Q: The target is a bacterial DUF433 domain-containing protein, or possibly one domain of it, with this sequence: MTLHERIVRDPVICGGQPTFRGTRVLLRTVLGYLAHGERTETLLSDFPTLTEDDVRAAIAFAAASAAEDLPAPPPAPKDLKVA

The starting binder is this antibody Fv: VH: QVQLVQSGAEVKKPGSSVKVSCKASGYILILRAMHWVRQAPGQGLEWIGYIFLLQGSIEYNQKFKDKATITADESTNTAYMELSSLRSEDTAVYYCARLSLNSHYWGQGTLVTVSS VL: DIQMTQSPSTLSASVGDRVTITCSASSSVKWLHWYQQKPGKAPKLLIYTASKLQSGVPARFSGSGSGTEFTLTISSLQPDDFATYYCHQWDPFSTTFGQGTKVEVK

Folding the sequences together gives this model.
């Protein structure tokens, strides 16, 4: 199974939001763990239905999304100190 | 160190409501499910439900679907459970708990006493 | 939902006895835990995933089983072991407790 095939949409699971194949775990949940600095082993302990390949699939999905036409970053605030 | 600290004991009259809080420290509450469990005097543990904000889910034991309302406040890292239309049968210790495959954290429990 | 039934509901035993508590599930369970609870205290995790001993738990505690049938064993009961024991089914989106087994002094 390729990393892309691990993330699926099923209308009757979580309202059709992206989930890991065979689970109710949302893609955004795994990405949220990673964005908050959680260790992979903690994530897999909370979601033992997932594997390391599922975590890699989440990162690959995010990388592919970043390669798509994302909005430009907003302008820096006027009072932001820049080194 | 994960720690769950619950609000203090409550004495309530039948027909009223109560809101129990559970403040989490040592982790970010919305990243994990927070469960509520009750234990009536001399009885076993009874699961009420959970809230898991990042996953976008709140689920209840069918028995408690019309009794309990579970919420959470990300800004204070605190979960809440409100019990409505209290009856004497609702007298129990109420626990919040973070449960996983190999780690568990329980609040100290909140005694809710419902009496006339 | 999965129903968890423990046997026996109450067990009278003496220090040094071998104690066995069983837990039956209405359908197959992947992750089964055992908790110990003493009066006025929150439950304490003893065994996770049917057979793995939690850190700091004495080796006289052991667990076995899979599918729908699980067993907690205390090989030689100690005074500290008089308590109530619960089996607990957990997965990321559901949880169920057995009704408990009280182990008391004979």
């Amino acid at each position: 199974m390729t990393l892309h095939e691990r993330i699926v949409r099923d209308p009757v699971i979580c309202g059709g939001q992206p989930t890991f194949r065979g689970t109710r775990v949302l893609l955004r949940t795994v990405l949220g763990y990673l964005a908050h600095g959680e260790r992979t082993e903690t994530l897999l302990s909370d979601f033992p239905t997932l594997t390391e390949d599922d975590v890699r699939a989440a990162i690959a999905f995010a990388a592919a999304s970043a390669a798509e036409d994302l909005p430009a970053p907003p302008p820096a605030p006027k009072d932001l100190k820049v080194a | 160190q994960v720690q769950l600290v619950q609000s203090g004991a409550e004495v309530k009259k039948p027909g009223s409501s109560v809101k129990v809080s559970c403040k989490a420290s040592g982790y970010i509450l919305i990243l994990r499910a927070m469960h509520w469990v009750r234990q009536a005097p001399g009885q076993g543990l009874e699961w009420i439900g959970y809230i898991f904000l990042l996953q976008g889910s709140i689920e209840y034991n069918q028995k408690f679907k019309d009794k309990a309302t579970i919420t959470a406040d990300e800004s204070t890292n605190t979960a809440y459970m409100e019990l409505s239309s209290l009856r004497s049968e609702d007298t129990a210790v109420y626990y919040c708990a973070r449960l996983s495959l190999n780690s568990h954290y329980w609040g100290q429990g909140t005694l809710v006493t419902v009496s006339s | 939902d999965i129903q968890m039934t423990q046997s026996p509901s109450t067990l009278s035993a003496s220090v040094g006895d071998r104690v066995t508590i069983t837990c039956s599930a209405s359908s197959s369970v992947k992750w089964l835990h055992w908790y110990q609870q003493k009066p006025g205290k929150a439950p304490k995790l003893l065994i996770y995933t049917a057979s793995k001993l939690q850190s700091g738990v004495p080796a006289r505690f052991s667990g076995s089983g899979s599918g729908t049938e699980f067993t907690l064993t205390i090989s030689s009961l100690q005074p500290d072991d008089f308590a109530t024991y619960y089996c607990h089914q957990w997965d990321p989106f559901s949880t169920t407790f057995g009704q408990g087994t009280k182990v008391e002094v004979k």

Where do they meet?

A: The site combines target helices carrying Arg28, Thr29, Tyr33, His36, Ser45 and Asp46 with loops carrying Arg24 to Leu26, Glu38 and Phe47 to Thr49. All structures and outcomes here come from a prediction model, not from measurement. Binder residues are marked HC (heavy chain) or LC (light chain) and numbered sequentially along each chain; unmarked residues are the target's. Each variant is built on and compared with the incumbent, the best design so far.

Q: What happens with valine in place of HC Ile28, isoleucine in place of HC Leu31 and alanine in place of HC Gly56?

A: The variant ranks about level, so the incumbent stays. In CDR-H1, both new side chains still rest against His36, and HC Ile31 keeps the backbone hydrogen bond to Tyr33 while also reaching Glu38. In CDR-H2, alanine only grazes Arg28, as glycine does.

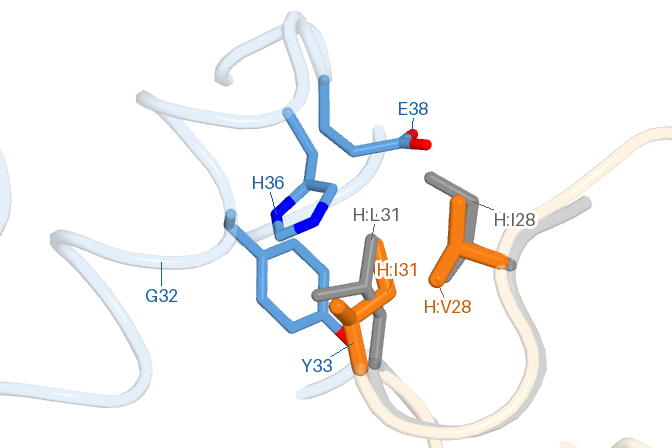
Isoleucine in place of HC Leu31 and valine in place of HC Ile28 near Tyr33, His36 and Glu38, with old side chains gray, new ones orange and target residues blue. In every panel, a dashed line is a polar contact in that particular model; some don't hold up in repeat predictions, and the text doesn't count them.

Q: And isoleucine in place of HC Arg32, with tryptophan in place of HC Ser100?

A: This pair is predicted to impair binding severely, and the model cannot place the variant reliably. HC Arg32 in CDR-H1 forms salt bridges with Glu38 and Asp46, while HC Ser100 in CDR-H3 sits against Asp46. Lost charge or added bulk could each be responsible.

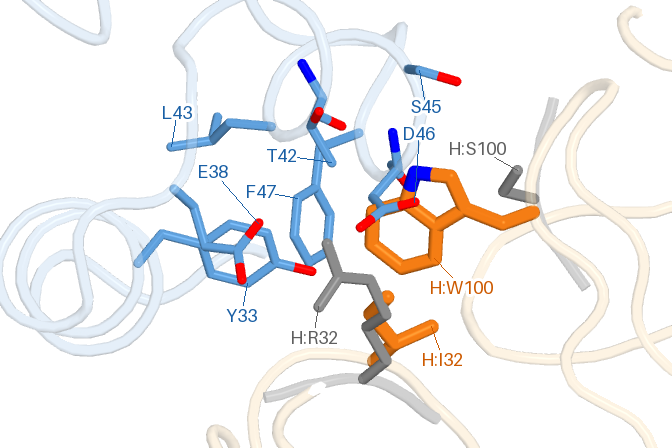
Tryptophan in place of HC Ser100 and isoleucine in place of HC Arg32, overlaid on the earlier pose near Glu38, Ser45 and Asp46.

Q: What about phenylalanine in place of HC Leu101, aspartate in place of HC Asn102 and tyrosine in place of LC Phe93?

A: It ranks far lower, again without a trustworthy pose. The original CDR-H3 residues both hydrogen-bond to Ser45, and LC Phe93 in CDR-L3 covers Arg24 and Val25. Aspartate may be unwelcome so near Asp46, but the three effects cannot be separated.

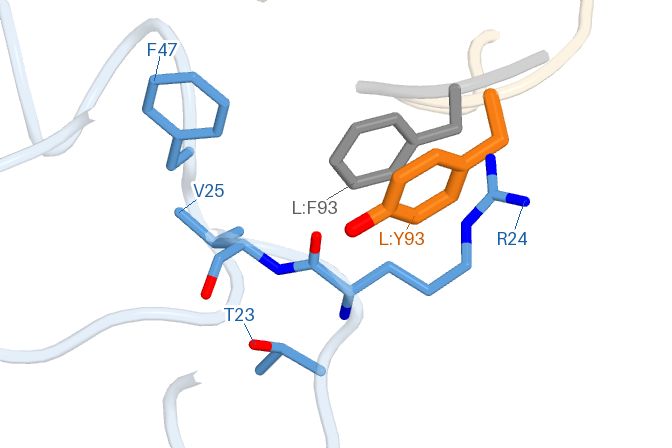
Tyrosine in place of LC Phe93, overlaid on the earlier pose near Arg24, Val25 and Phe47.

Q: How does lysine in place of HC Arg98 fare?

A: It is predicted to improve binding and becomes the incumbent. At this position at the base of CDR-H3, arginine has no consistent target contact, whereas lysine forms a salt bridge with Asp46. HC Ser100 also gains a hydrogen bond to Ser45, and HC Leu31 settles against Gly32 and Tyr33. The charge is unchanged, so its placement probably matters.

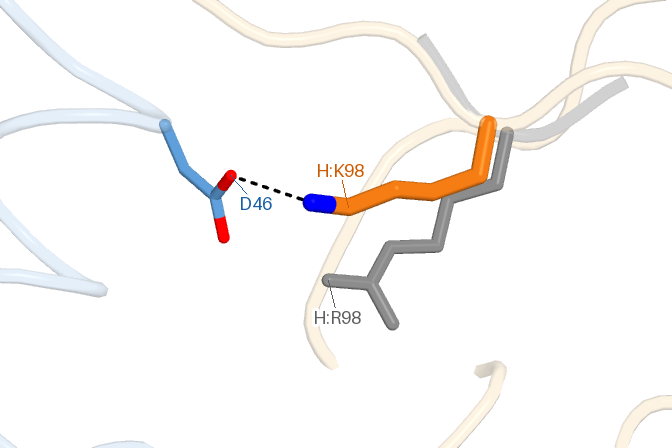
Lysine in place of HC Arg98, shown with Asp46.

Q: What follows from isoleucine in place of HC Leu54, valine in place of LC Pro92 and tryptophan in place of LC Phe93?

A: A stronger binder is expected, and all three swaps enter the incumbent. HC Ile54 in CDR-H2 keeps the backbone hydrogen bond to Arg28 and adds packing against it. In CDR-L3, valine inherits the contacts with Phe47 and Pro48, and tryptophan those with Arg24 and Val25. Better hydrophobic fit is plausible, though no single swap can take the credit.

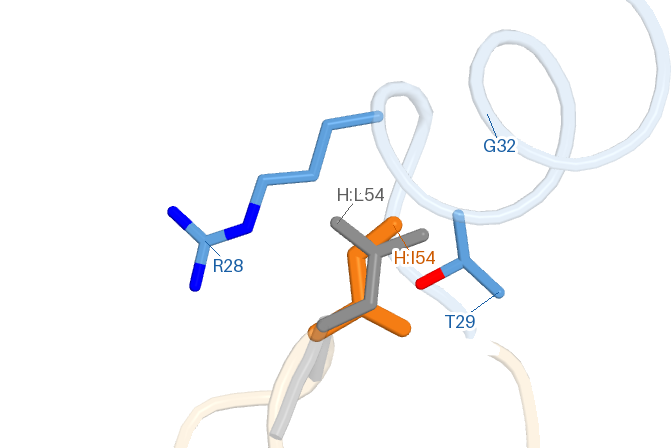
Isoleucine in place of HC Leu54 beside Arg28, Thr29 and Gly32.

Q: And glycine in place of HC Ile54?

A: The ranking is essentially unchanged, and isoleucine stays. Glycine gives up the packing against Arg28 and Thr29, and HC Leu31 loses its hydrogen bond to Tyr33. The backbone bond to Arg28 survives, suggesting that the side chain here contributes little.

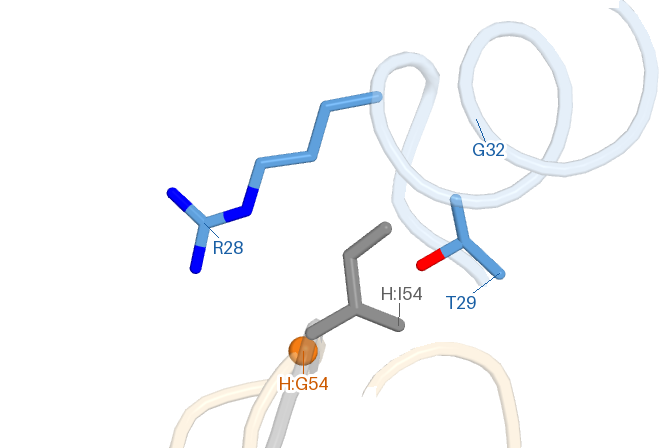
Glycine in place of HC Ile54 beside Arg28, Thr29 and Gly32.

Q: What about tyrosine in place of HC Leu101, with phenylalanine in place of LC Lys30?

A: The prediction is a much weaker binder. Tyrosine retains leucine's backbone bond with Ser45 and its packing against Ser45 and Pro48. In CDR-L1, only a glancing contact with Thr49 disappears. These contacts do not explain the drop.

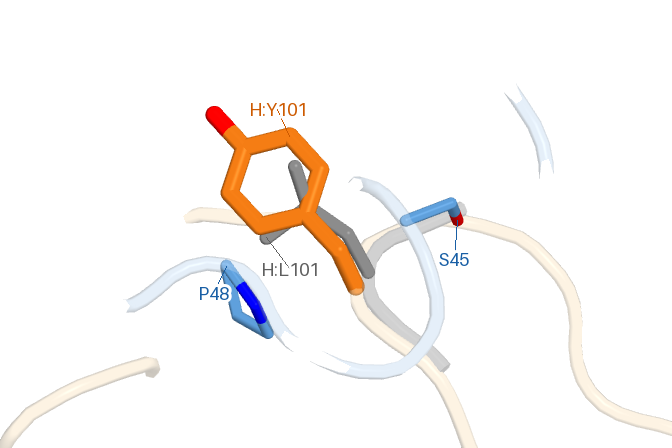
Tyrosine in place of HC Leu101 beside Ser45 and Pro48.

Q: How about phenylalanine in place of HC Ile54 and threonine in place of HC Ser100?

A: The variant ranks much lower. Phenylalanine keeps the old contacts and reaches Gly32, while threonine stays against Asp46 but lacks serine's hydrogen bond to Ser45. Its extra methyl may misalign the hydroxyl, or the aromatic ring may crowd the helix.

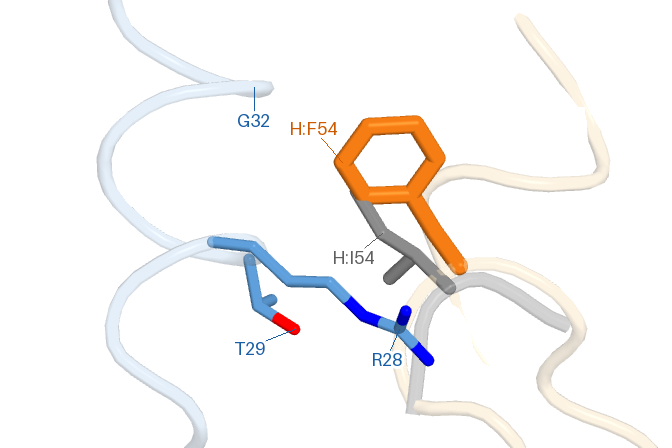
Phenylalanine in place of HC Ile54 beside Arg28, Thr29 and Gly32.

Q: What does isoleucine in place of HC Leu31 do alongside glutamate in place of LC Trp31?

A: Predicted binding is greatly impaired. Isoleucine loses the Tyr33 hydrogen bond and the contacts with Gly32 and Glu38. In CDR-L1, tryptophan lies against Pro48, a good partner for an aromatic ring, but glutamate finds no lasting contact. Since the isoleucine appeared earlier in a neutral variant, glutamate is the likelier cause.

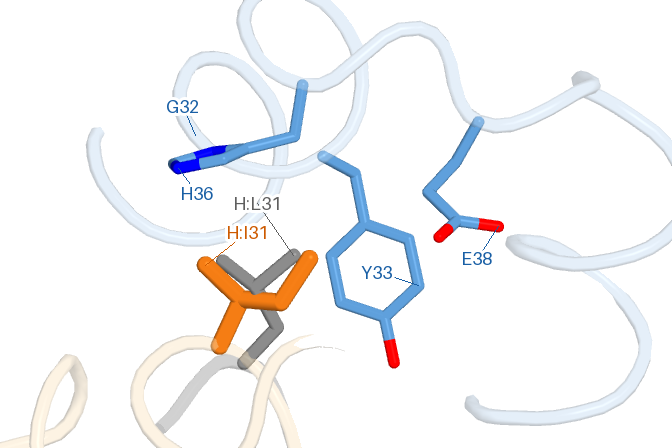
Isoleucine in place of HC Leu31 near Gly32, Tyr33, His36 and Glu38.

Q: And isoleucine in place of both HC Leu31 and HC Leu101, with glycine in place of HC Ser100?

A: This combination ranks lower. Glycine lets go of Ser45 and Asp46, and HC Ile101 still packs but loses the backbone bond with Ser45. HC Ile31 lacks the Tyr33 bond too. Together, the missing hydrogen bonds may account for the decline.

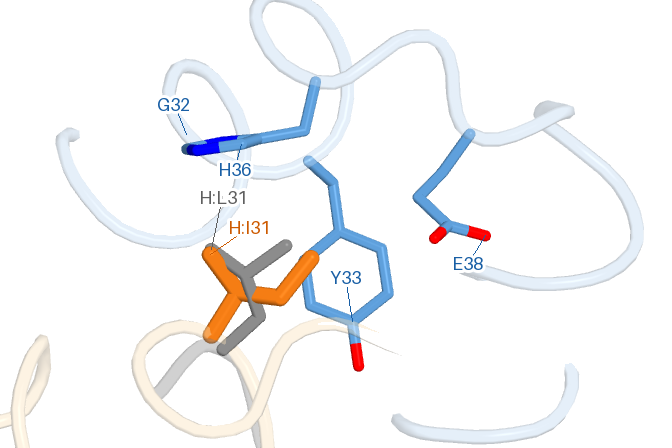
Isoleucine in place of HC Leu31, shown with Gly32, Tyr33, His36 and Glu38.

Q: What about tyrosine in place of LC Trp93?

A: A weaker binder is expected. Tyrosine adds hydrogen bonds to the backbone of Arg24 and Val25 but stops packing against Val25. Broad nonpolar coverage seems more valuable here than bonds that water could also supply.

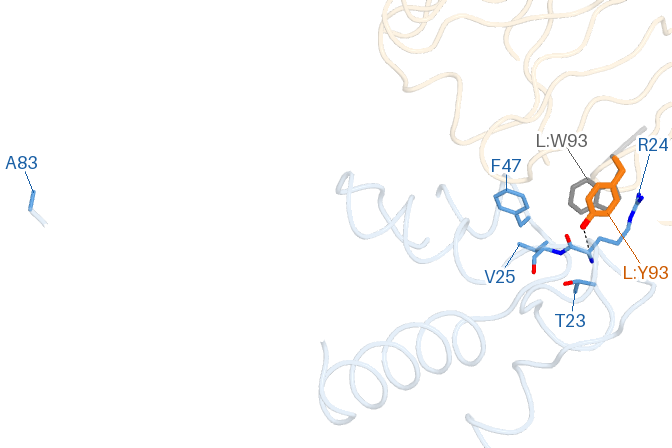
Tyrosine in place of LC Trp93 near Arg24, Val25 and Phe47.

Q: How do proline in place of HC Leu31 and arginine in place of LC Trp90 fare?

A: They rank far lower, and no dependable pose emerges. HC Leu31 lies along the helix from Gly32 to His36, and LC Trp90 in CDR-L3 meets Pro48. Proline could distort CDR-H1, while arginine would bring charge to a nonpolar contact.

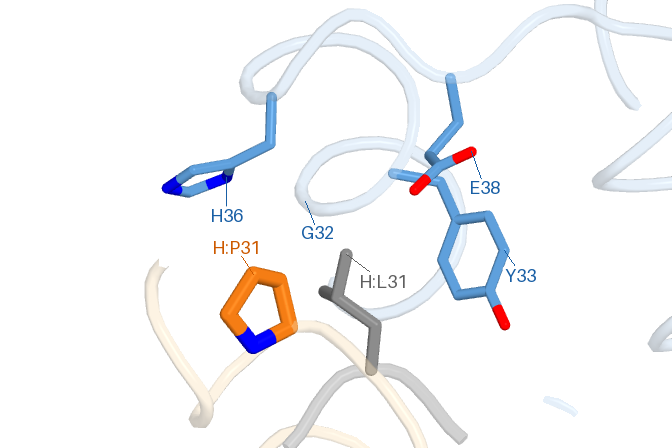
Proline in place of HC Leu31 near Gly32, Tyr33, His36 and Glu38.

Q: And lysine in place of HC Arg32, with tyrosine in place of HC Lys98?

A: The pair is predicted to improve binding, making this the incumbent. HC Lys32 loses a hydrogen bond to Tyr33 but preserves the salt bridges to Glu38 and Asp46. HC Tyr98 trades a salt bridge for hydrogen bonding and packing with Asp46, and HC Ser100 and HC Leu101 engage Ser45 further. One positive charge may suffice for this acidic patch, though neither swap is isolated.

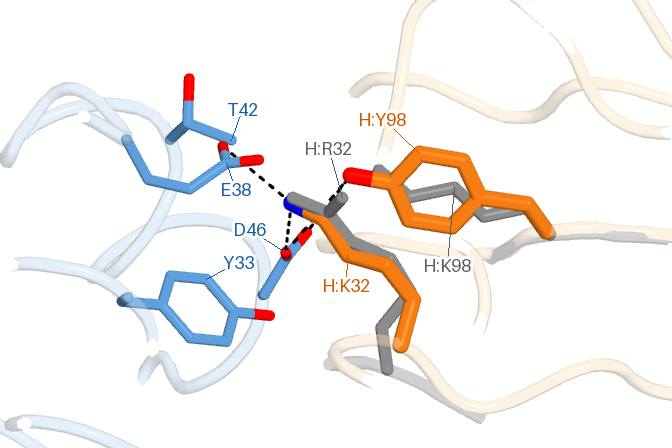
Lysine in place of HC Arg32 and tyrosine in place of HC Lys98 near Tyr33, Glu38 and Asp46.

Q: What comes of glutamine in place of HC Ser100 and glutamate in place of LC Trp31?

A: The variant is expected to be a far weaker binder. Glutamine loses Ser45, HC Tyr98 leaves Asp46, and HC Leu101 loses its backbone-to-backbone bond, suggesting that the longer side chain displaces CDR-H3. Glutamate may contribute too, merely brushing Pro48 where tryptophan covers Pro48 and Thr49.

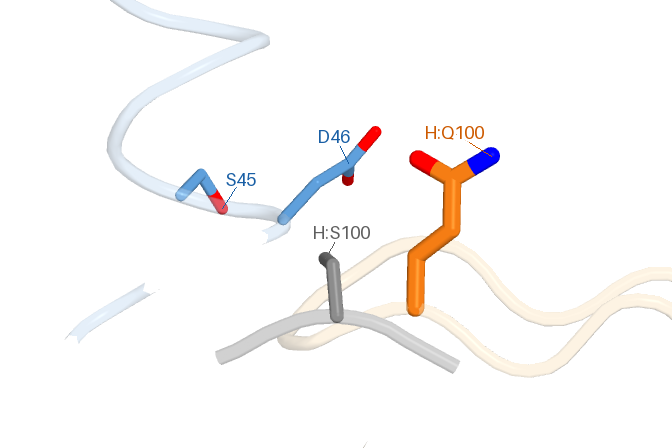
Glutamine in place of HC Ser100 beside Ser45 and Asp46.

Q: What about tyrosine in place of HC Leu53, aspartate in place of HC Gln55 and tryptophan in place of HC Tyr98?

A: A large loss of binding is predicted. In CDR-H2, HC Gln55 hydrogen-bonds to Thr29 and the backbone of Arg24 and Leu26; aspartate, shorter and lacking an amide donor, makes none of these bonds. HC Tyr53 loses only a faint touch on Arg28. Tryptophan packs against Asp46 without a hydrogen bond, and HC Lys32 parts from Glu38. The blame may be shared.

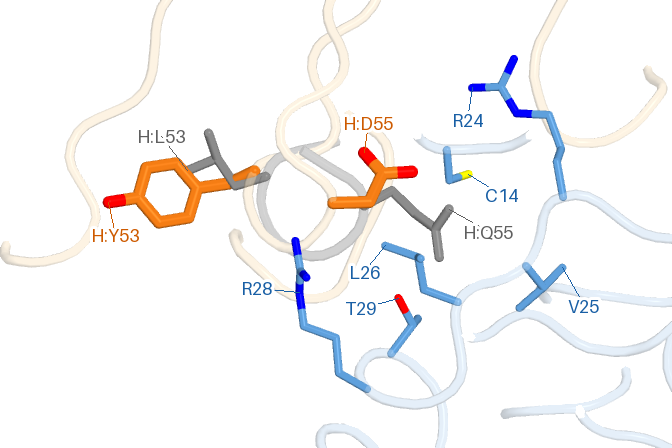
Aspartate in place of HC Gln55 and tyrosine in place of HC Leu53 near Arg24, Leu26, Arg28 and Thr29.

Q: And phenylalanine in place of HC Tyr98, with alanine in place of HC Ser100?

A: It ranks lower. Each swap removes a hydroxyl: phenylalanine loses the hydrogen bond to Asp46 and hardly reaches it, while alanine loses Ser45. At least one of these hydroxyls probably matters.

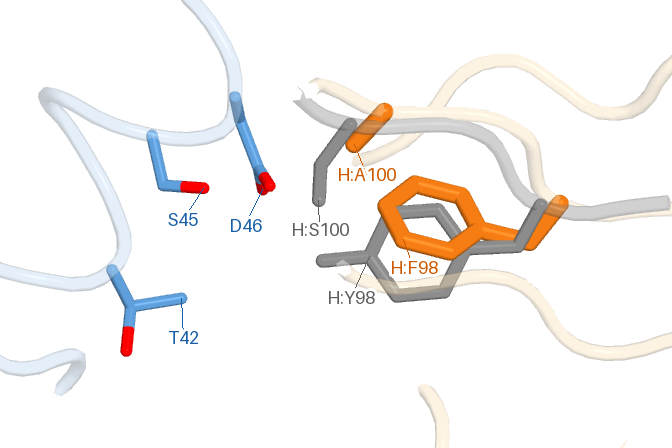
Alanine in place of HC Ser100 and phenylalanine in place of HC Tyr98 near Thr42, Ser45 and Asp46.

Q: Which design is best overall?

A: The incumbent carrying HC Lys32, HC Ile54, HC Tyr98, LC Val92 and LC Trp93 ranks far higher than the start, with a confidently predicted interface. Its sequence is: VH: QVQLVQSGAEVKKPGSSVKVSCKASGYILILKAMHWVRQAPGQGLEWIGYIFLIQGSIEYNQKFKDKATITADESTNTAYMELSSLRSEDTAVYYCAYLSLNSHYWGQGTLVTVSS VL: DIQMTQSPSTLSASVGDRVTITCSASSSVKWLHWYQQKPGKAPKLLIYTASKLQSGVPARFSGSGSGTEFTLTISSLQPDDFATYYCHQWDVWSTTFGQGTKVEVK

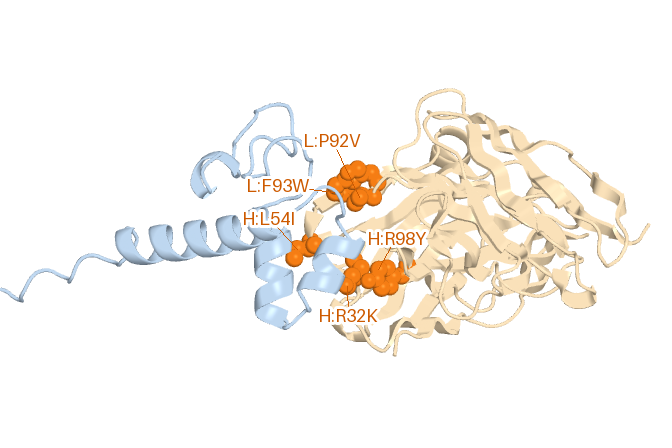
The final complex, with the target pale blue, the binder pale orange and side chains that differ from the start as orange spheres.

Q: What does this target want from a binder?

A: The predictions favor a polar network around Glu38, Ser45 and Asp46: a positive charge at HC 32, tyrosine at HC 98, a small hydroxyl at HC 100, and hydrogen bonds from HC Asn102 and the backbone of HC Leu101. HC Gln55 supplies hydrogen bonds around Leu26. Nonpolar contacts flank these, with aliphatic side chains at HC 28 and HC 31 against His36, LC Trp31, LC Trp90 and LC Val92 around Pro48, and LC Trp93 over Arg24 and Val25. HC 54 tolerates losing its side chain.

The predictions disfavor tyrosine at LC 93. Less certainly, because these swaps come in combinations, they argue against replacing HC Ser100 or HC Gln55, putting aromatics at HC 101, or exchanging the tryptophans around Pro48 for charged residues.